# Fitting a nanobody to a heme-binding protein

The site on this heme-binding protein poses a mixed chemical problem. Its helices and loops present aliphatic and aromatic side chains, a few charges and a glycine-rich stretch that offers mostly backbone. A binder has to cover the greasy surface while accommodating the polar groups beside it.

Target sequence: MRKIITHEAAFAALEAGAKKAREICEPSSLAIVDAGGNLLAFMRVDDAALATGDIAEGKAYTALALRSPTSNWLEIVQPGGALFGLEALGGKKPFVVFGGGLPVVTDGKVIGGVGVSGGPVDADVAIATAMTEALQISLA

Starting nanobody: QLQLVESGGGLVQAGGSMRLSCAASGSIISKVGGWHRQAPGKQRELVAAIIFDLLLYDDSVKGRFTISRDNTKNTVYLQMNSLKVEDTAVYYCARVVLGDKYKSYWGQGTQVTVSS

Co-folded model of the target and the binder:
Amino acid sequence: MRKIITHEAAFAALEAGAKKAREICEPSSLAIVDAGGNLLAFMRVDDAALATGDIAEGKAYTALALRSPTSNWLEIVQPGGALFGLEALGGKKPFVVFGGGLPVVTDGKVIGGVGVSGGPVDADVAIATAMTEALQISLA
Amino acid sequence: QLQLVESGGGLVQAGGSMRLSCAASGSIISKVGGWHRQAPGKQRELVAAIIFDLLLYDDSVKGRFTISRDNTKNTVYLQMNSLKVEDTAVYYCARVVLGDKYKSYWGQGTQVTVSS
């Protein structure tokens, strides 16, 4: 049986992400996409820059589409890397190939993605991790 | 270490077909990689990528080029059909080993020349 991210699980994940963003003082946009890559839930925490919204959604989409944390691409998309230029090969929209996107995985299957943009990449990843942890609890 | 051996290049007439091969030596199966090309006086560009079962192409080659992988031979291929003079370039295979950090490996390049 395939699990789906319910809107209740998505809202709990947004709350966990917002809490983490406050704890580390990094106002951020938070995005969750479903298995089809469609935006399921979104929050821009107060004071997050406007541009962070589209970036967060792009990270969530990319993590789903490439079935991998978006941080995994960082080294191989640099000049000289095996996949330099990868972002331009995205279908509907360019891939976002730096950290802050995480796939949502249950039973070995990617069922969605989360994305965070606001501060340094390490902060984005920490907030995204809090979101995926909340989703795992909600979907258990 | 992963060593890459590219083969299949050469001279072909416009409209023709050619297949490039990129065999990896060693025991590690690489499921992520791509093909780049560099025409004289131009920047190297990624034209095709394979990421597990996902196949991606630059617009300039869609419908004409096909990337594929044979895991039993640890080989990535680029099938090039309907070749044009503007496809003339050195083609480079690049492959990725997935571990704690993703690491890139490159072939030495193979010349593809498309004559009119």

Numbering is sequential along each chain, with no antibody scheme. Every structure here, and every gain, loss or tie, is computed rather than measured.

Initially, the binder's Leu46, Ile51 and Leu56 cover a hydrophobic patch formed by target Leu83, Leu86, Leu89 and Phe95. Binder His36, Ser104 and Trp106 hydrogen-bond to the backbone of the target's Gly80–Ala82 loop. Each mutant is made from, and compared with, the best design so far, called the template.

## G33E/L54W/D58G/R95K

G33E/L54W/D58G/R95K is predicted to destabilize the complex and is dropped. Binder Leu54 only grazes target Ala65 and Leu66, whereas tryptophan lies against target Tyr61, Ala65 and Phe95. Binder positions 33 and 95 lose faint contacts. The added aromatic surface may be outweighed by a charge placed near target Leu83, but no edit is isolated.

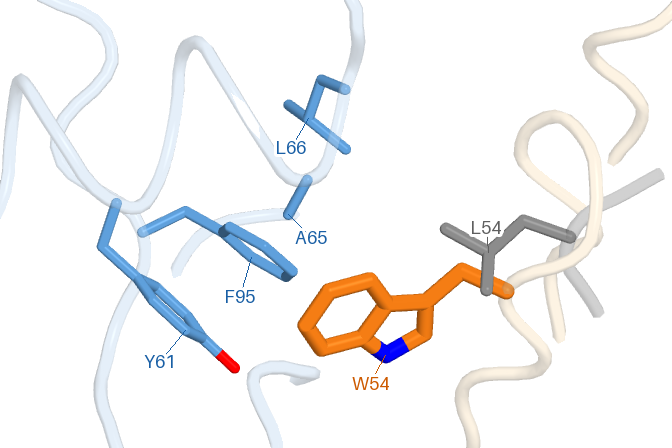
L54W beside target Tyr61, Ala65, Leu66 and Phe95, with the old side chain gray, the new one orange and target residues blue. Dashes in these pictures mark polar contacts in a single prediction; the description keeps to bonds found in a majority of the models.

## L56F/V96I

Predicted stability is essentially unchanged by L56F/V96I, so the template stays. Binder Phe56 keeps target Leu89 and Phe95 and adds Leu66, while binder Ile96 keeps target Ile76 and adds Ala82. Larger hydrophobic side chains seem to fit here without a net benefit.

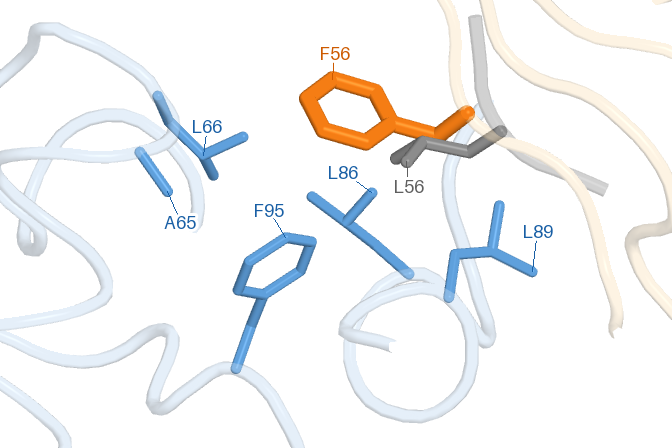
L56F among target Ala65, Leu66, Leu86, Leu89 and Phe95.

## D100E/Y102F

The D100E/Y102F mutant is computed to be neutral and is not kept. Neither acid at binder position 100 holds a contact. Binder Phe102 rests on target Asn72, Trp73 and Ile76 as the tyrosine does, but cannot hydrogen-bond to target Ser68 and Asn72. Those bonds perhaps only repay the cost of taking the hydroxyl out of water.

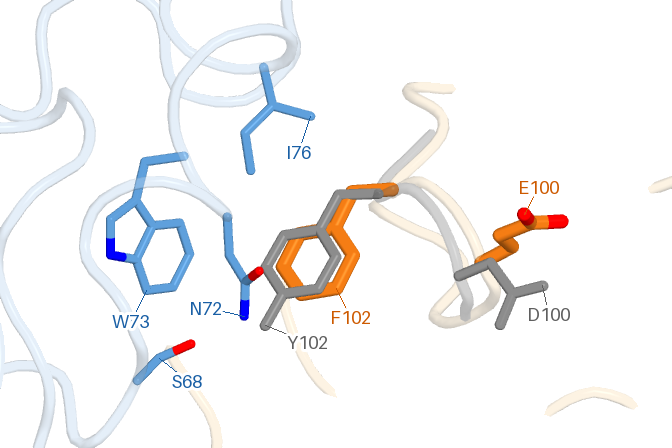
Y102F and D100E with target Ser68, Asn72, Trp73 and Ile76.

## V32I/L56R/Y102V/S104R

V32I/L56R/Y102V/S104R is predicted to destabilize the complex greatly and is discarded. The mutant cannot be placed reliably, so only the old contacts offer clues. Arginine replaces both the leucine covering target Leu89 and Phe95 and the small serine against target Gly81 and Ala82. Either site could resist a bulky charge, and the binder also loses its ring at 102.

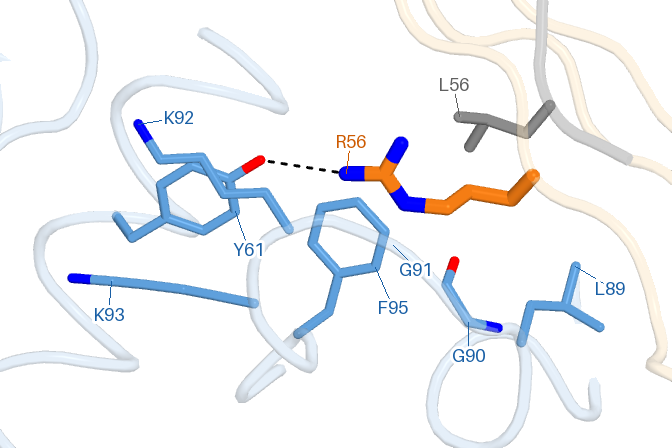
L56R near target Tyr61, Leu89, Lys92, Lys93 and Phe95.

## G33L/D53Q

A large destabilization is predicted for G33L/D53Q, with no trustworthy binding geometry, and the template stands. Glutamine cannot reproduce the salt bridge from binder Asp53 to target Arg67, and leucine adds bulk where binder Gly33 brushes target Leu83. Lost charge pairing, crowding or both could be responsible.

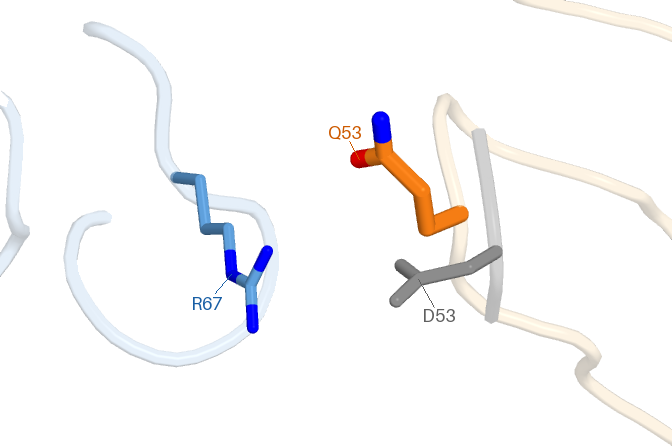
D53Q with target Arg67.

## R95V/S104Y

R95V/S104Y makes little difference to the modelled stability and is left behind. Binder position 95 remains marginal. Binder Tyr104 spreads along target Gly80, Gly81 and Ala82 but gives up the serine's hydrogen bond to the Ala82 backbone, which looks like an even trade.

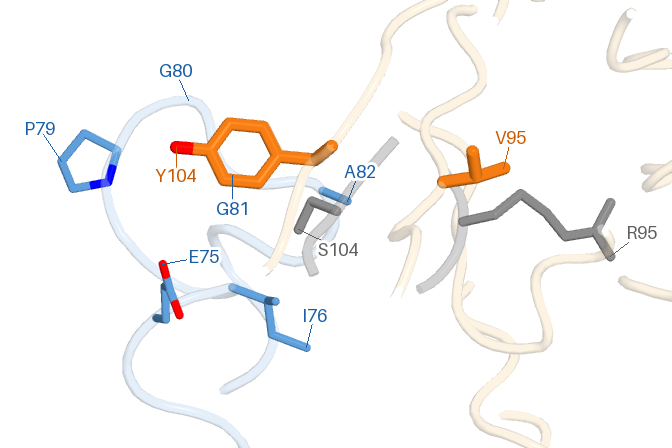
S104Y and R95V beside target Glu75, Ile76 and the Pro79–Ala82 stretch.

## A94I/V97I

A94I/V97I is predicted to stabilize the complex and becomes the template. Binder Ile94 meets target Ala82 just as alanine does, and position 97 has no lasting contact before or after. Binder Ile51 trades target Leu83 for Leu66, while binder Ser104 loses its hydrogen bond and its contact with target Gly81. These contacts do not explain the gain, though β-branched residues might influence how CDR3 sits.

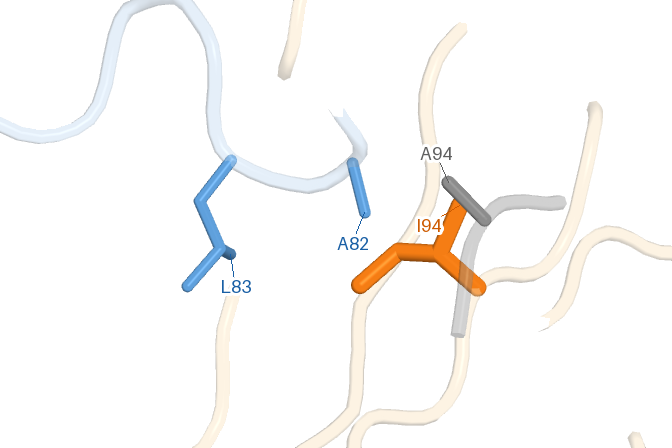
A94I next to target Ala82 and Leu83.

## I94V/V96I/L98V/S104K

The prediction for I94V/V96I/L98V/S104K is a severe destabilization, without a dependable pose, so none of it is retained. Valine shortens binder Leu98, which leans on target Trp73, and lysine brings a charge near target Ala82. Both mutants with a cation at binder position 104 fare very poorly, which is suggestive, but each carries other edits.

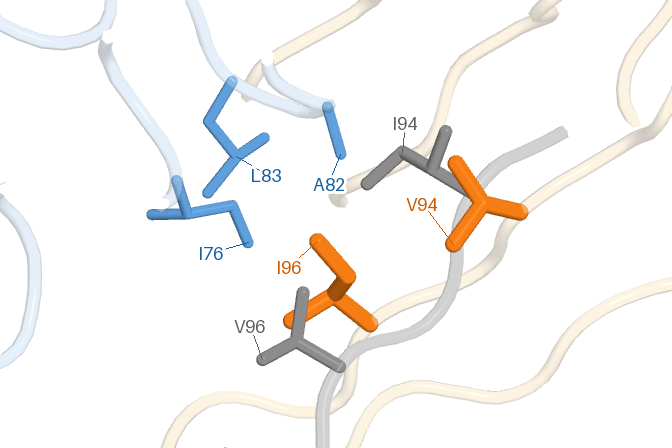
V96I and I94V with target Ile76, Ala82 and Leu83.

## L54V/Y102S

With L54V/Y102S the complex is predicted to be more stable, and both edits carry forward. Binder Val54 stays peripheral. Binder Ser102 gives up the tyrosine's hydrogen bond to target Ser68 and its packing against Asn72 and Trp73, merely skimming that helix. Binder Ile51 now reaches target Trp73 instead of Leu66, so the smaller side chains may let the surfaces settle differently.

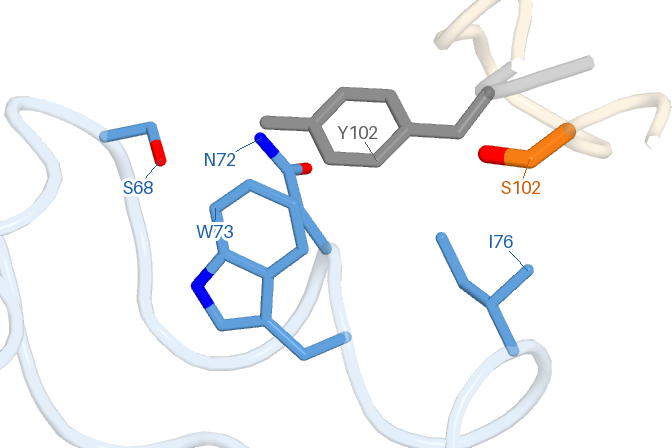
Y102S facing target Ser68, Asn72, Trp73 and Ile76.

## D58M/I94A

D58M/I94A is expected to leave stability about where it is, and the template is unchanged. Binder Met58 is as loosely associated with target Leu89 as the aspartate, and binder Ala94 still meets target Ala82. Binder Leu46 and Ile51 gain hydrophobic contacts while Leu98 leaves target Trp73. Isoleucine at 94 appears dispensable, at least alongside Met58.

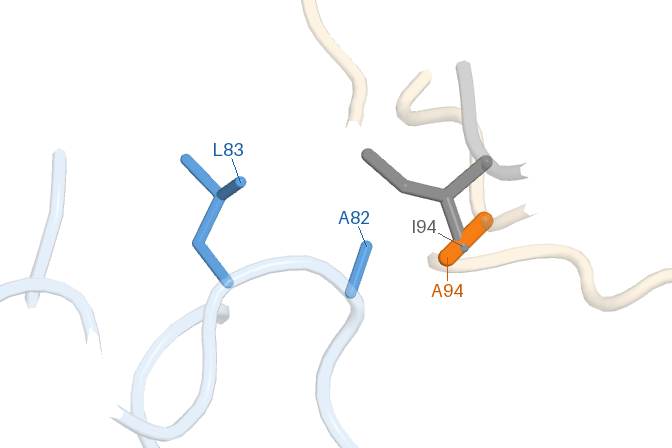
I94A beside target Ala82 and Leu83.

## F52Y/L56V/I94W/S102Q

F52Y/L56V/I94W/S102Q is predicted to destabilize the complex sharply and is set aside. Its placement is too uncertain to read contacts from. Tryptophan may be too large where binder Ile94 meets target Ala82, and valine at binder position 56 may fall short of target Leu89 and Phe95.

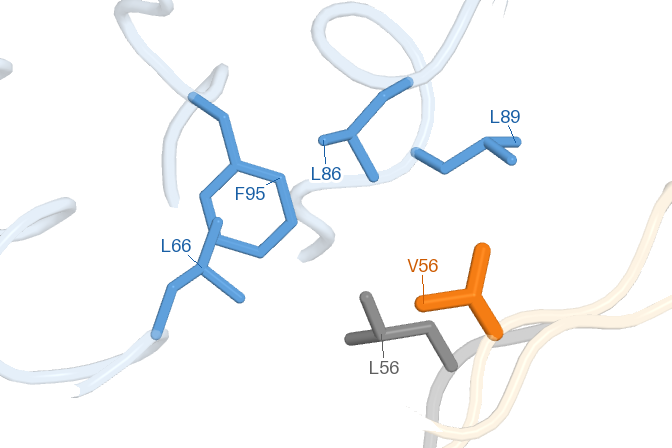
L56V with target Leu66, Leu86, Leu89 and Phe95.

## F52N/D58M/I94A/V96G

F52N/D58M/I94A/V96G is predicted to stabilize the complex, and all its edits enter the template. Binder Asn52 loses the phenylalanine's glancing contact with target Leu66–Ser68, while contacts at the other edited positions change little. Elsewhere, binder Val32 gains target Leu83, binder Leu46 moves from target Leu83 to Gly85 and Leu86, and binder Trp106 releases target Ala82. Since D58M/I94A alone is neutral on the same template, the gain probably needs F52N, V96G or both, perhaps because less bulk allows a better seating.

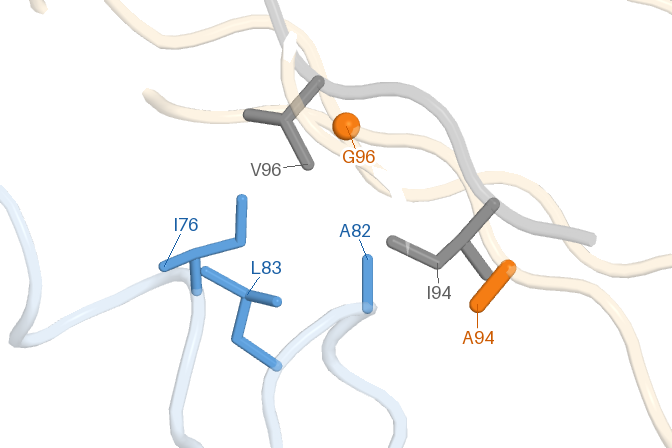
I94A and V96G near target Ile76, Ala82 and Leu83.

## G33E/D53L/L56D/D100S

A steep loss of stability is predicted for G33E/D53L/L56D/D100S, which is not adopted. Binder Asp56 stays against target Leu89 but loses Phe95, and binder positions 33, 53 and 100 lose light contacts with target Leu83, Arg67 and Glu75, respectively. Desolvating a carboxylate against hydrocarbon is a likely cost. Glutamate at 33 may contribute too.

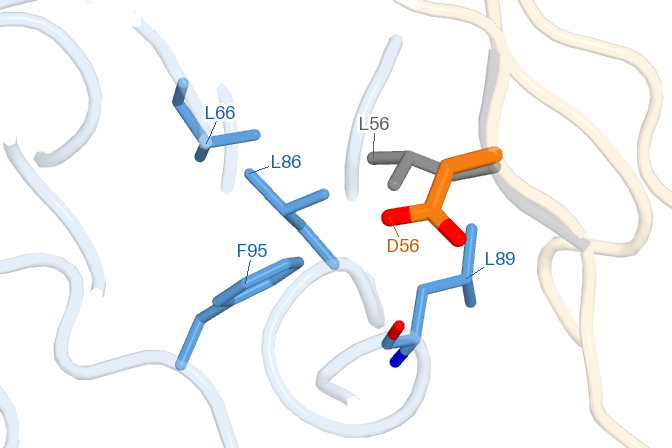
L56D among target Leu66, Leu86, Leu89 and Phe95.

## A49L/S102R

A49L/S102R is predicted to destabilize the complex strongly, so the template holds. Binder Leu49 presses on target Leu83, Leu86 and Leu89, a patch the alanine hardly reaches, while binder Leu46 loses target Leu86. Binder Arg102 stays against target Glu75, but the hydrogen bond from the Ser102 backbone disappears and no salt bridge replaces it. The leucine may overfill the interface, although its effect cannot be separated from the arginine's.

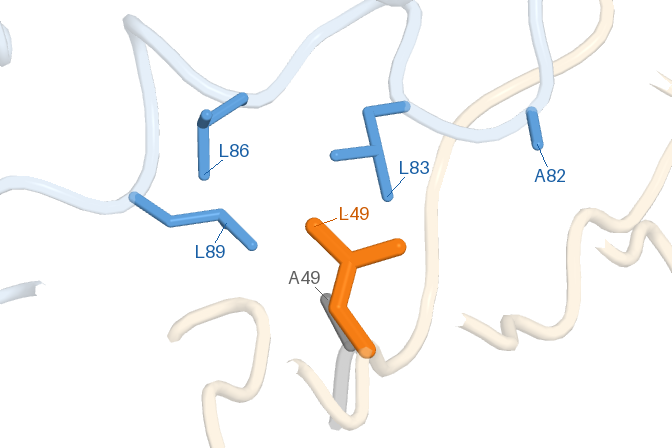
A49L facing target Ala82, Leu83, Leu86 and Leu89.

## N52Y/G96V

The N52Y/G96V mutant is predicted to form a less stable complex and is rejected. Binder position 52 has no persistent contact with either side chain. Binder Val96 settles on target Ile76, but binder Leu98 loses both Ile76 and Trp73 of the target. Valine may displace a more useful neighbour, though the tyrosine could also matter.

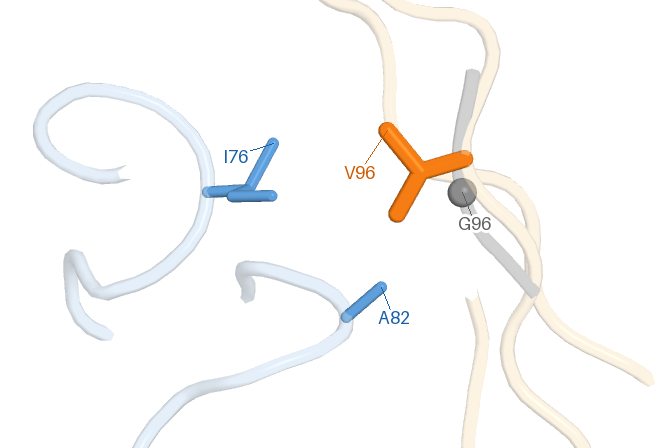
G96V with target Ile76 and Ala82.

## What this target wants from a binder

The best design carries F52N/L54V/D58M/V96G/V97I/Y102S. Its complex is predicted to be far more stable than the starting one, and its interface is modelled with confidence.

Final nanobody: QLQLVESGGGLVQAGGSMRLSCAASGSIISKVGGWHRQAPGKQRELVAAIINDVLLYMDSVKGRFTISRDNTKNTVYLQMNSLKVEDTAVYYCARGILGDKSKSYWGQGTQVTVSS

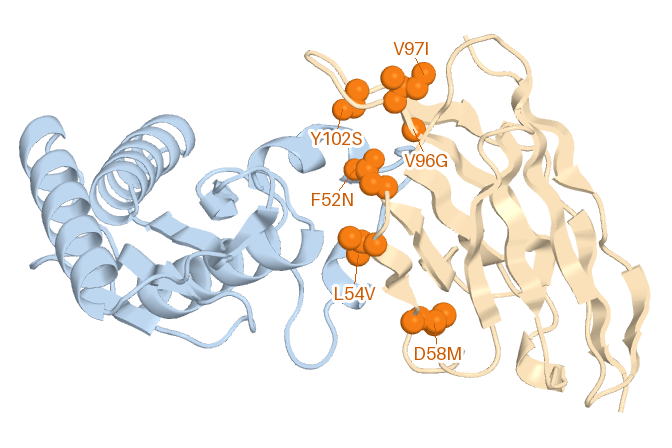
The whole final complex, with the target pale blue, the binder pale orange and side chains that differ from the start as orange spheres.

The predictions favor moderately sized hydrophobic side chains over the target's greasy surface. Binder Val32, Leu46, Ile51 and Leu56 together cover target Leu83, Leu86, Leu89 and Phe95, with phenylalanine also tolerated at 56. Binder Leu98 lies on target Trp73 and Ile76.

The polar anchors all involve backbone. Binder His36 and Ser104 bond to the main chain of target Ala82, binder Trp106 to that of target Gly80, and the main chain of binder Ser102 to target Glu75. Framework residues thus share the interface with the CDRs.

Around these anchors, the predictions favor compact binder residues: Gly33, Ala49, Asn52, Val54, Gly96 and Ser102, with alanine or isoleucine at 94. They argue against charge at 56, cations at 104, larger residues at 33 and 49, and tryptophan at 94, although each warning rests on mutants with several edits. Added contact is by itself a poor guide to predicted stability here, since a larger side chain may cost its neighbours their fit.